User: The target is a LOB domain-containing protein from fabids.

Target sequence: MSSGRCAACKYLRRKCPSDCIFSPYFPSNNPQRFAYVHKIYGANNVGKILKQVPVYLRTEAANSMHFEAQCRMEDKIVIS

Starting nanobody, numbered sequentially along the chain: QVQLQESGGGLVQAGGSLRLSCTASGRTDSILAMGWFRQAPGKEREFVATVLWIIDRTDYADSVKGRFTISRDNAKNTVYLQMNSLKPEDTAVYYCAAGAIIVRRPSGGIAYWGQGTQVTVSS

Folding the sequences together gives this model.
Amino acid sequence: MSSGRCAACKYLRRKCPSDCIFSPYFPSNNPQRFAYVHKIYGANNVGKILKQVPVYLRTEAANSMHFEAQCRMEDKIVIS
Amino acid sequence: QVQLQESGGGLVQAGGSLRLSCTASGRTDSILAMGWFRQAPGKEREFVATVLWIIDRTDYADSVKGRFTISRDNAKNTVYLQMNSLKPEDTAVYYCAAGAIIVRRPSGGIAYWGQGTQVTVSS
């Protein structure tokens, strides 16, 4: 369990550091969550947003980014 | 905790311009994005524009792209919506929203809302 990379580091094909900014918010058991957020925002931007947000709000910020990414994908389907 | 004050609404003829302002006050340290939604009578509130300034990202609804421009004044916690080439279908109450992330659908998430400012575009 602790030897596994988070979903973000798995997606980016890199080692997951002990202080990974993504790890608490993008667990390996939900790879699609990071894939959506990466598609809409990009990994660097997600990292910037999480680092700027106070720690007690970071889960909410990650959830909001995921929800926005899902909405943008769903809106494209509806329009078409 | 966070108060949003919109201003700049009014009556304008089709083809005209208006500039809306929204100023955030209170505990604004967690506000990374601000944006505008609008609601016409009998319709659902719809997304208009947003700015997420930490990553210099702006997004617009397709119906306003090219006519509306959102911008931000860092020093004043203020965003502006410049509305050009206004059409009668732009008539609505315009609401400011603020939060860490603005979601295009008004889902009852973490965003703060203003009280709204009326924009009326006559033909």
């Amino acid at each position: 369990m602790s030897s596994g990379r988070c979903a973000a580091c798995k997606y980016l094909r890199r080692k997951c550091p002990s202080d990974c900014i993504f790890s608490p918010y993008f667990p390996s058991n939900n790879p699609q969550r990071f894939a959506y957020v990466h598609k809409i925002y990009g990994a660097n931007n997600v990292g910037k947003i999480l680092k700027q947000v106070p720690v007690y709000l970071r889960t909410e910020a990650a959830n909001s980014m995921h929800f926005e990414a899902q909405c943008r994908m769903e809106d494209k389907i509806v329009i078409s | 905790q966070v108060q949003l004050q919109e201003s700049g609404g009014g009556l304008v003829q089709a083809g005209g311009s208006l500039r809306l302002s929204c100023t955030a006050s209170g505990r604004t340290d967690s506000i990374l994005a601000m944006g505008w939604f609008r609601q016409a009578p009998g319709k659902e509130r719809e997304f208009v524009a947003t700015v997420l300034w930490i990553i210099d990202r702006t997004d617009y609804a397709d119906s306003v792209k090219g006519r509306f421009t959102i911008s931000r004044d860092n020093a004043k916690n203020t965003v502006y919506l410049q509305m050009n080439s206004l059409k009668p279908e732009d008539t609505a109450v315009y609401y400011c929203a603020a939060g860490a992330i603005i979601v295009r659908r008004p889902s009852g998430g973490i965003a703060y809302w203003g009280q709204g400012t009326q924009v009326t575009v006559s033909s």

None of these binders has been made or tested, so every structure and binding effect here is a prediction.

The binder's Leu32, in CDR1, rests on target Gln52 and Val53, and its Val103, in CDR3, on Phe67 and Glu68. Do Leu32→Phe and Val103→Thr improve predicted binding?

Advisor: Yes, and this mutant becomes the parent sequence. Phe32 lies against target Val53 and Pro54, while Thr103 keeps valine's contacts and adds Ser64. The ring may suit that nonpolar patch and the hydroxyl its partly polar surroundings, but either mutation could explain the gain.

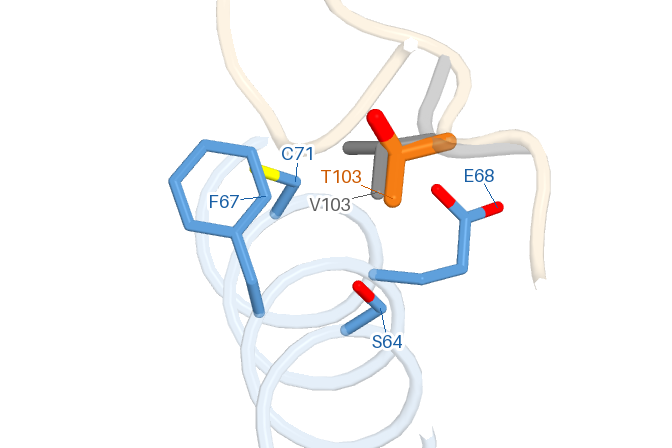
Val103→Thr beside target Ser64, Phe67, Glu68 and Cys71, with the old side chain gray, the new one orange and target residues blue. The close-ups each come from a single predicted structure, whose polar contacts are dashed; a bond that most other predictions lack is treated as absent in the text.

User: In CDR3, Ile101 touches target Ala61, Ser64 and Met65. Arg104 sits near Arg72 and holds Glu68 through a salt bridge and a backbone hydrogen bond. What are Ile101→Met and Arg104→Glu likely to do to binding?

Advisor: Likely diminish it. Met101 loses target Met65. Glu104 keeps the backbone bond but puts a negative charge beside Glu68, plausibly turning attraction into repulsion.

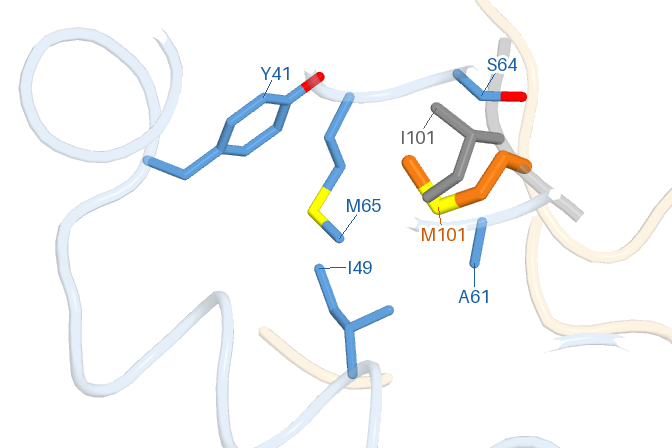
Ile101→Met among target Tyr41, Ile49, Ala61, Ser64 and Met65.

User: Arg57, in CDR2, hydrogen-bonds to the backbone of target Ile40, near Arg72. Arg105, in CDR3, lies on Phe67 and Cys71. Is the Arg57→Trp, Arg105→Leu mutant a stronger binder?

Advisor: No, it is predicted to be far weaker. No reliable bound arrangement emerges, so the contacts cannot explain the drop.

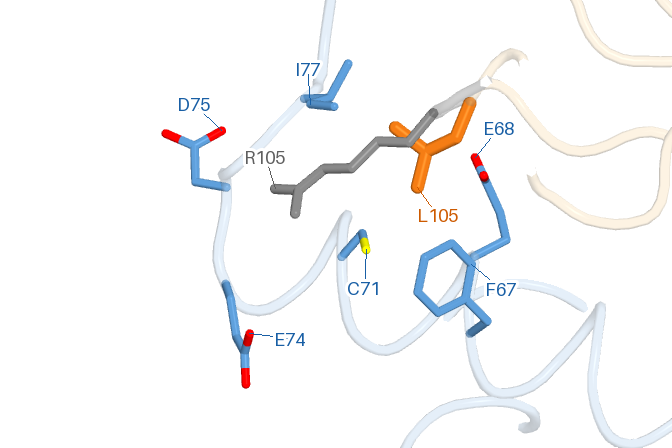
Arg105→Leu near target Phe67, Cys71, Glu74 and Asp75.

User: Ser30, in CDR1, grazes target Tyr56 and Leu57, and Asp59, in CDR2, forms a salt bridge with Arg72. True or false: Ser30→Thr with Asp59→Pro would cost some binding.

Advisor: True, binding is predicted to fall. Thr30 stays peripheral, while Pro59 has no lasting target contact. The missing salt bridge is a likely cause, and proline may also strain the backbone.

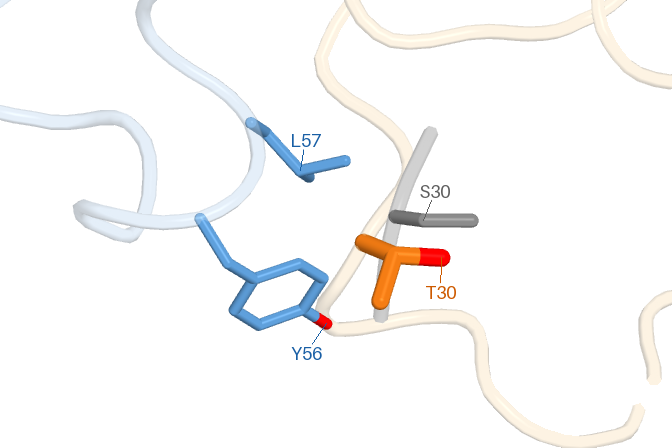
Ser30→Thr beside target Tyr56 and Leu57.

User: Arg57 bonds to target Ile40, and Thr103 touches Ser64, Phe67 and Glu68. Statement: Arg57→Glu with Thr103→Arg would impair recognition. True?

Advisor: Not true; predicted recognition stays steady, and the parent sequence is kept. Glu57 trades the Ile40 bond for a salt bridge with target Arg72. Arg103 hydrogen-bonds to Ser64 and stays on Phe67 but leaves Glu68. Gains and losses may cancel.

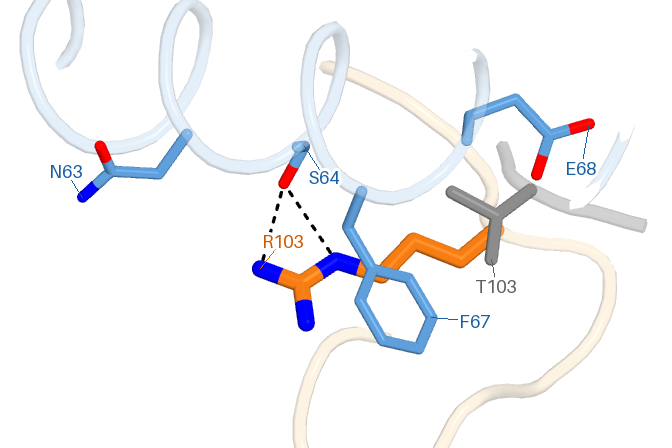
Thr103→Arg near target Asn63, Ser64, Phe67 and Glu68.

User: Arg104 pairs with target Glu68, and Gly108, also in CDR3, only brushes Phe67. Do Arg104→Phe and Gly108→Gln improve binding?

Advisor: No, predicted binding gets worse. Phe104 keeps the backbone bond to target Glu68 and reaches Cys71, Ile77 and Ile79, while Gln108 settles on Phe67. The extra packing may not make up for losing a polar side chain at Glu68, or the loop may need glycine's flexibility.

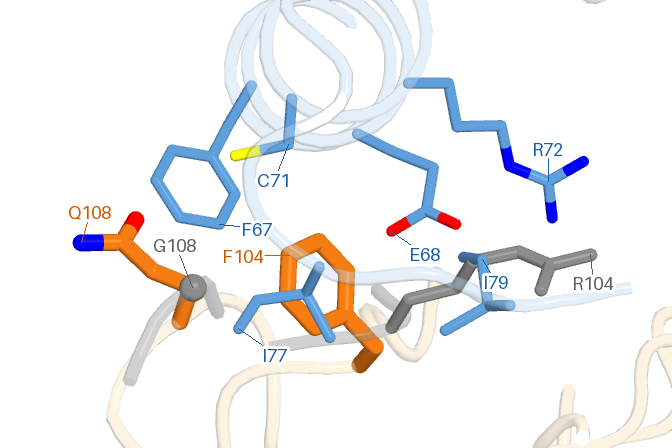
Arg104→Phe and Gly108→Gln near target Phe67, Glu68, Cys71, Arg72, Ile77 and Ile79.

User: Ser30 skims target Tyr56 and Leu57, and Arg105 covers Phe67 and Cys71. What should Ser30→Asn and Arg105→Asn do to binding?

Advisor: Likely diminish it greatly. Asn30 gains target Pro54 and a hydrogen bond to Tyr56, but Asn105 loses Cys71, and binder Thr103 leaves Phe67. A short polar residue at 105 may cover this surface poorly.

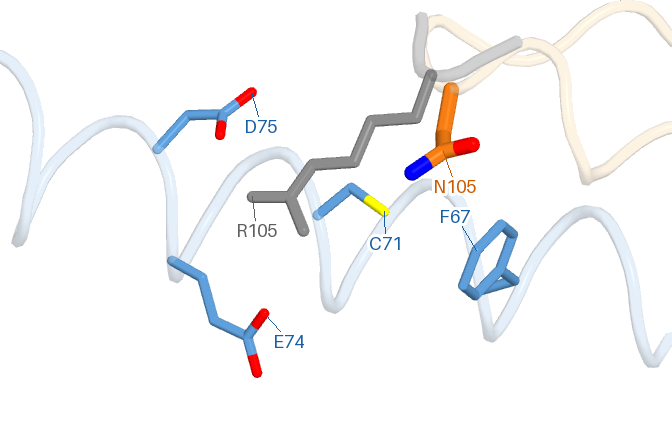
Arg105→Asn near target Phe67, Cys71, Glu74 and Asp75.

User: Asp29, in CDR1, has no consistent target contact, while Arg57 bonds to target Ile40. Is the Asp29→Asn, Arg57→Gly mutant a stronger binder?

Advisor: No, it is expected to be much weaker, and its placement is uncertain. Glycine offers no side chain to either target Ile40 or Arg72, which may matter, though Asn29 cannot be ruled out.

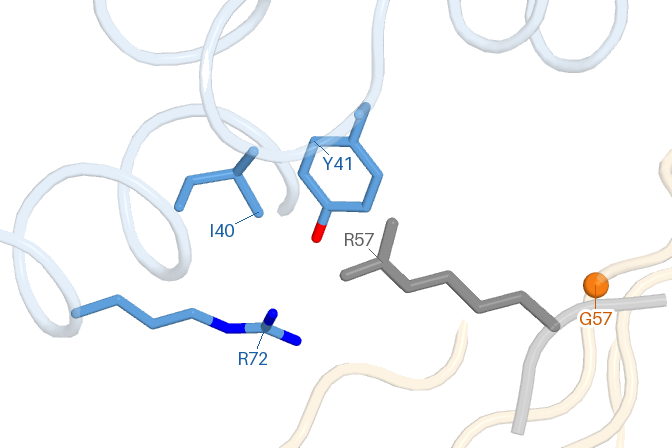
Arg57→Gly near target Ile40, Tyr41 and Arg72.

User: Trp53, in CDR2, makes no regular contact, and Gly109, in CDR3, just reaches target Ser64. True or false: Trp53→Phe with Gly109→Arg would cost some binding.

Advisor: False; it gains predicted binding and becomes the parent sequence. Arg109 forms a salt bridge with target Glu60 and lies along Asn63 and Phe67. Phe53 still has no stable contact, so arginine's charge and reach are the likelier explanation.

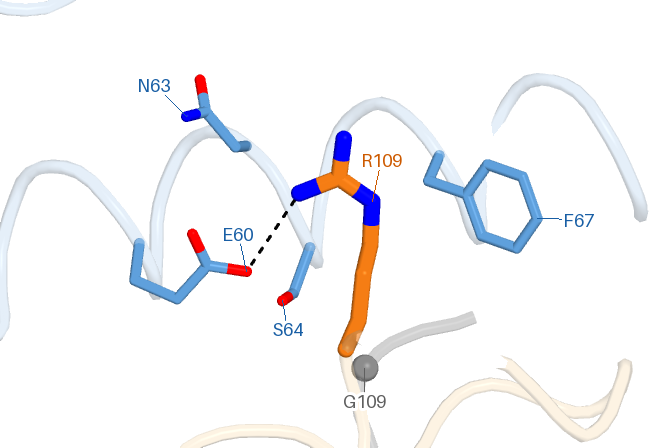
Gly109→Arg beside target Glu60, Asn63, Ser64 and Phe67.

User: Arg105 now pairs with target Glu74 besides covering Phe67 and Cys71, and Ser107, in CDR3, grazes Phe67. Statement: Arg105→Ile with Ser107→Ala would impair recognition. True?

Advisor: Not true; modelled recognition holds steady, so the parent sequence stays. Ile105 keeps target Phe67 and Cys71, and Ala107 presses on Phe67. Nonpolar packing may offset the lost salt bridge, though the binder also shifts position.

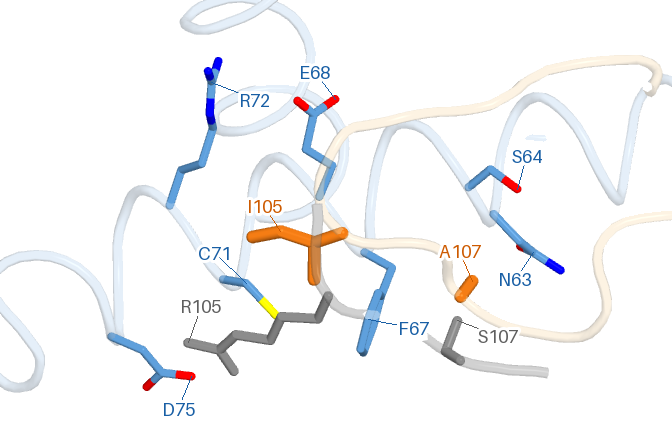
Arg105→Ile and Ser107→Ala near target Ser64, Phe67, Glu68 and Cys71.

User: Phe32 sits on target Val53 and Pro54, and Arg109 engages Glu60, Asn63 and Phe67. Do Phe32→Tyr and Arg109→Gly improve binding?

Advisor: No, they make predicted binding worse. Tyr32 adds target Leu57, but Gly109 retains none of arginine's contacts, making only a backbone hydrogen bond to Ser64. That supports the value of Arg109, although tyrosine may contribute to the drop.

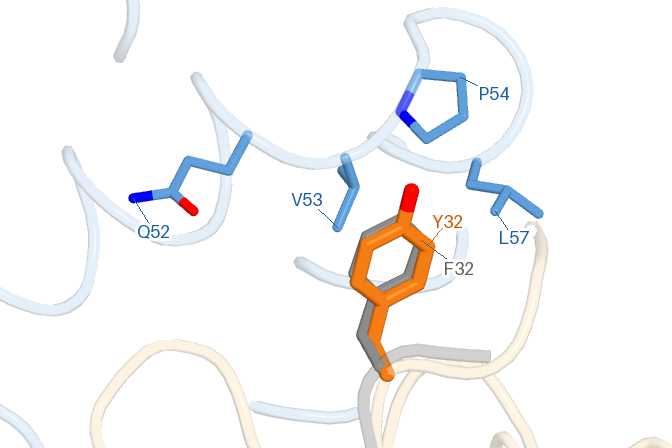
Phe32→Tyr beside target Gln52, Val53, Pro54 and Leu57.

User: Ile55, in CDR2, leans on target Asn45 and Ile49, and Ile101 on Ala61, Ser64 and Met65. What are Ile55→Ser and Ile101→Val likely to do?

Advisor: Likely diminish binding sharply, with no dependable pose. Both side chains shrink, so lost hydrophobic packing against the target's helices is a reasonable guess.

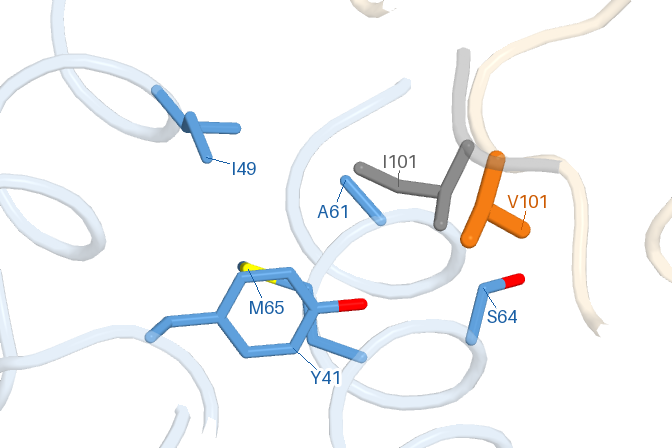
Ile101→Val, overlaid on the parent's pose, near target Ile49, Ala61, Ser64 and Met65.

User: Ile101 contacts target Ala61, Ser64 and Met65, and Arg104 binds Glu68 close to Arg72. Is the Ile101→Met, Arg104→Ser mutant a stronger binder?

Advisor: Yes, it is predicted to be stronger, and becomes the parent sequence. Met101 keeps those contacts and adds target Ile49. Ser104 hydrogen-bonds to Glu68 through both backbone and side chain, without a positive charge near Arg72. Met101 fared worse alongside Glu104, which suggests position 104 makes the difference, although that parent differed too.

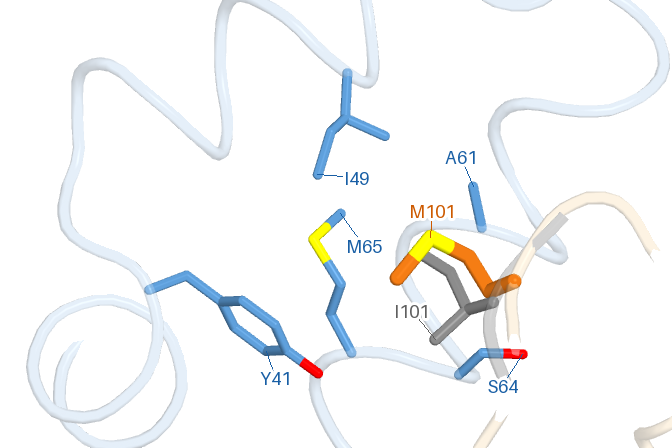
Ile101→Met among target Tyr41, Ile49, Ala61, Ser64 and Met65.

User: Phe32 now covers target Val53, Pro54 and Leu57, and Thr103 touches Ser64 and Phe67. True or false: Phe32→Tyr with Thr103→Leu would cost some binding.

Advisor: True, some predicted binding is lost. Tyr32 keeps only target Pro54, and Leu103 makes no steady contact. Binder Met101 also leaves Met65, and Ser104 loses its backbone bond to Glu68, so leucine may unsettle CDR3.

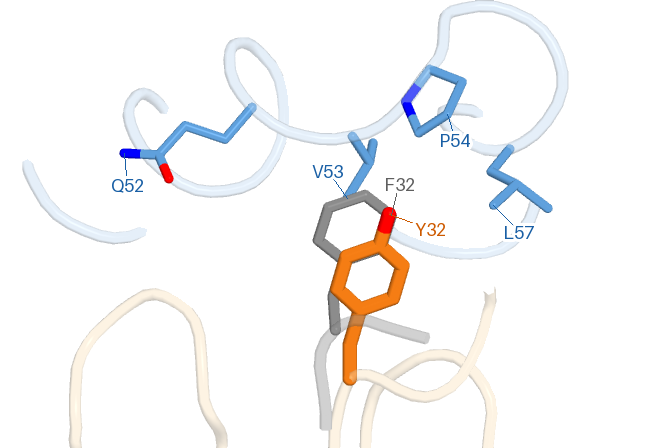
Phe32→Tyr beside target Gln52, Val53, Pro54 and Leu57.

User: Ser30 lightly touches target Tyr56 and Leu57, next to Phe32 on Val53, Pro54 and Leu57. Statement: Ser30→His with Phe32→Trp would impair recognition. True?

Advisor: True, recognition is predicted to suffer. His30 reaches target Pro54 and Leu57, and Trp32 keeps phenylalanine's partners, so these contacts don't explain it. Binder Met101 loses Met65, perhaps because the bulkier rings nudge the nanobody.

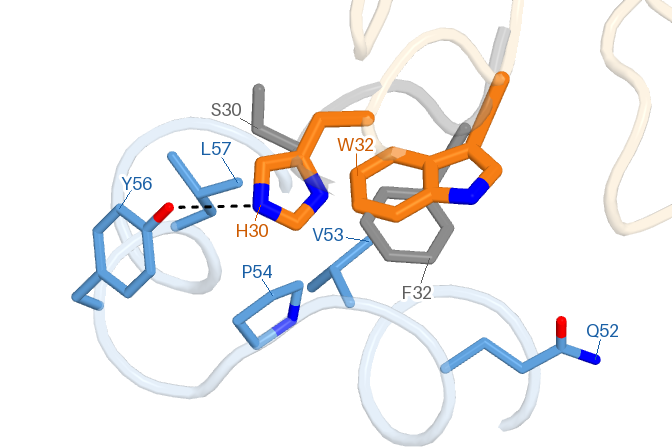
Ser30→His and Phe32→Trp near target Val53, Pro54, Tyr56 and Leu57.

User: Arg105 lies on target Phe67 and Cys71, now pairing with Asp75, and Ser107 brushes Phe67. Do Arg105→Tyr and Ser107→Arg improve binding?

Advisor: No, the prediction is roughly neutral, and the parent sequence stands. Tyr105 keeps the packing, adds target Glu68 and Arg72, and hydrogen-bonds to Asp75, while Arg107 rests on Phe67. Losing the salt bridge, Ser104's backbone bond and Thr103's previous contacts may offset these gains.

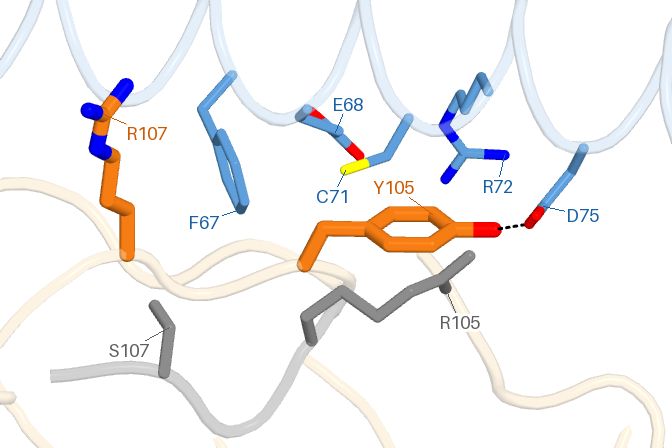
Arg105→Tyr and Ser107→Arg near target Phe67, Glu68, Cys71, Arg72 and Asp75.

User: Ala100, in CDR3, grazes target Leu57, while Arg105 engages Phe67, Cys71 and Asp75. What are Ala100→Tyr and Arg105→His likely to do?

Advisor: Likely diminish binding severely. Tyr100 hydrogen-bonds to target Glu60, His105 keeps the packing but loses Asp75, and binder Met101 leaves Met65. The mutant with Ile105 managed without a salt bridge, so crowding by Tyr100 or histidine's greater polarity may be responsible.

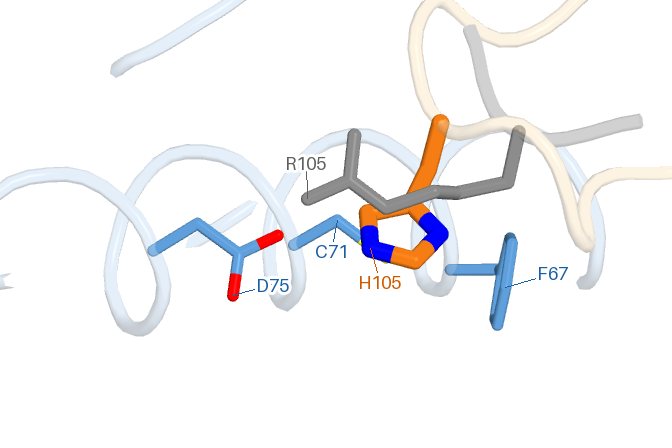
Arg105→His near target Phe67, Cys71 and Asp75.

User: Asp59 forms a salt bridge with target Arg72, and Arg105 forms one with Asp75 while covering Phe67 and Cys71. Is the Asp59→Leu, Arg105→Gln mutant a stronger binder?

Advisor: No, it is a weaker binder in the prediction. Leu59 hardly reaches target Glu68 and Arg72, Gln105 keeps only Phe67, and the nanobody shifts. Losing both charge pairs and the Cys71 contact probably loosens the fit.

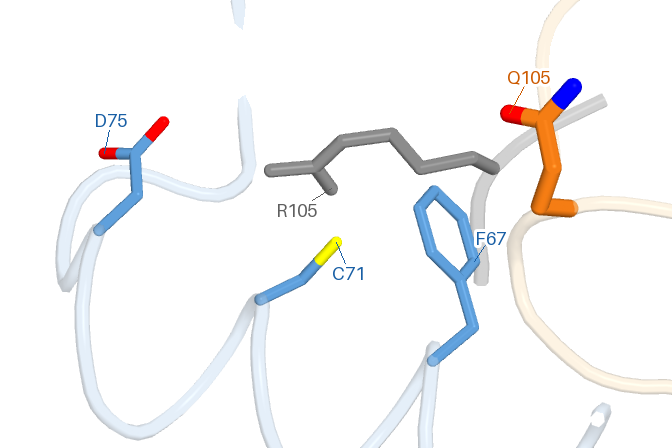
Arg105→Gln near target Phe67, Cys71 and Asp75.

User: Which design comes out best, and what does this target want?

Advisor: The best carries Leu32→Phe, Trp53→Phe, Ile101→Met, Val103→Thr, Arg104→Ser and Gly109→Arg. It has a confidently modelled interface and far better predicted binding than the start.

Final sequence: QVQLQESGGGLVQAGGSLRLSCTASGRTDSIFAMGWFRQAPGKEREFVATVLFIIDRTDYADSVKGRFTISRDNAKNTVYLQMNSLKPEDTAVYYCAAGAMITSRPSGRIAYWGQGTQVTVSS

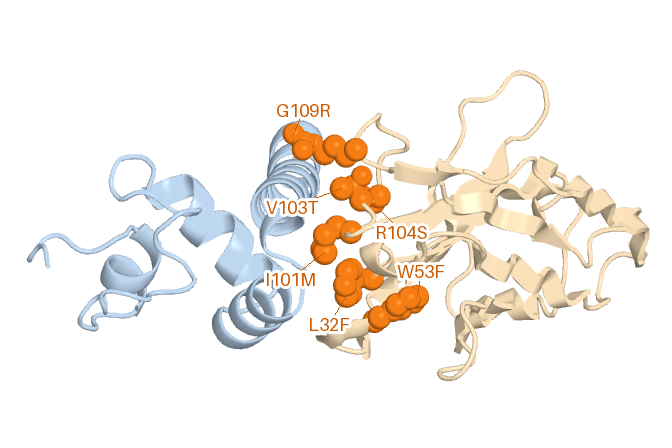
The final complex, with the target pale blue, the binder pale orange and the mutated side chains as orange spheres.

The predictions favor hydrophobic side chains at binder positions 32, 54, 55 and 101: phenylalanine on target Val53, Pro54 and Leu57, two isoleucines around Lys48 and Ile49, and methionine reaching Ile49 and Met65. Small hydroxyl residues suit 103 and 104, with serine bonding to target Glu68.

They also favor complementary charges, pairing binder Asp59 with target Arg72, Arg109 with Glu60, and Arg105 with Asp75. Position 105 should cover target Phe67 and Cys71, and isoleucine or tyrosine can serve. Position 57 seems to need a polar partner, either target Ile40's backbone or Arg72.

Because mutations come in pairs, the warnings are tentative. The predictions argue against glutamate or phenylalanine at binder position 104, leucine at 103, larger rings at 32, shrinking 55 and 101 together, glycine or tryptophan at 57, asparagine, glutamine, histidine or leucine at 105, and removing the charge at 59 or 109.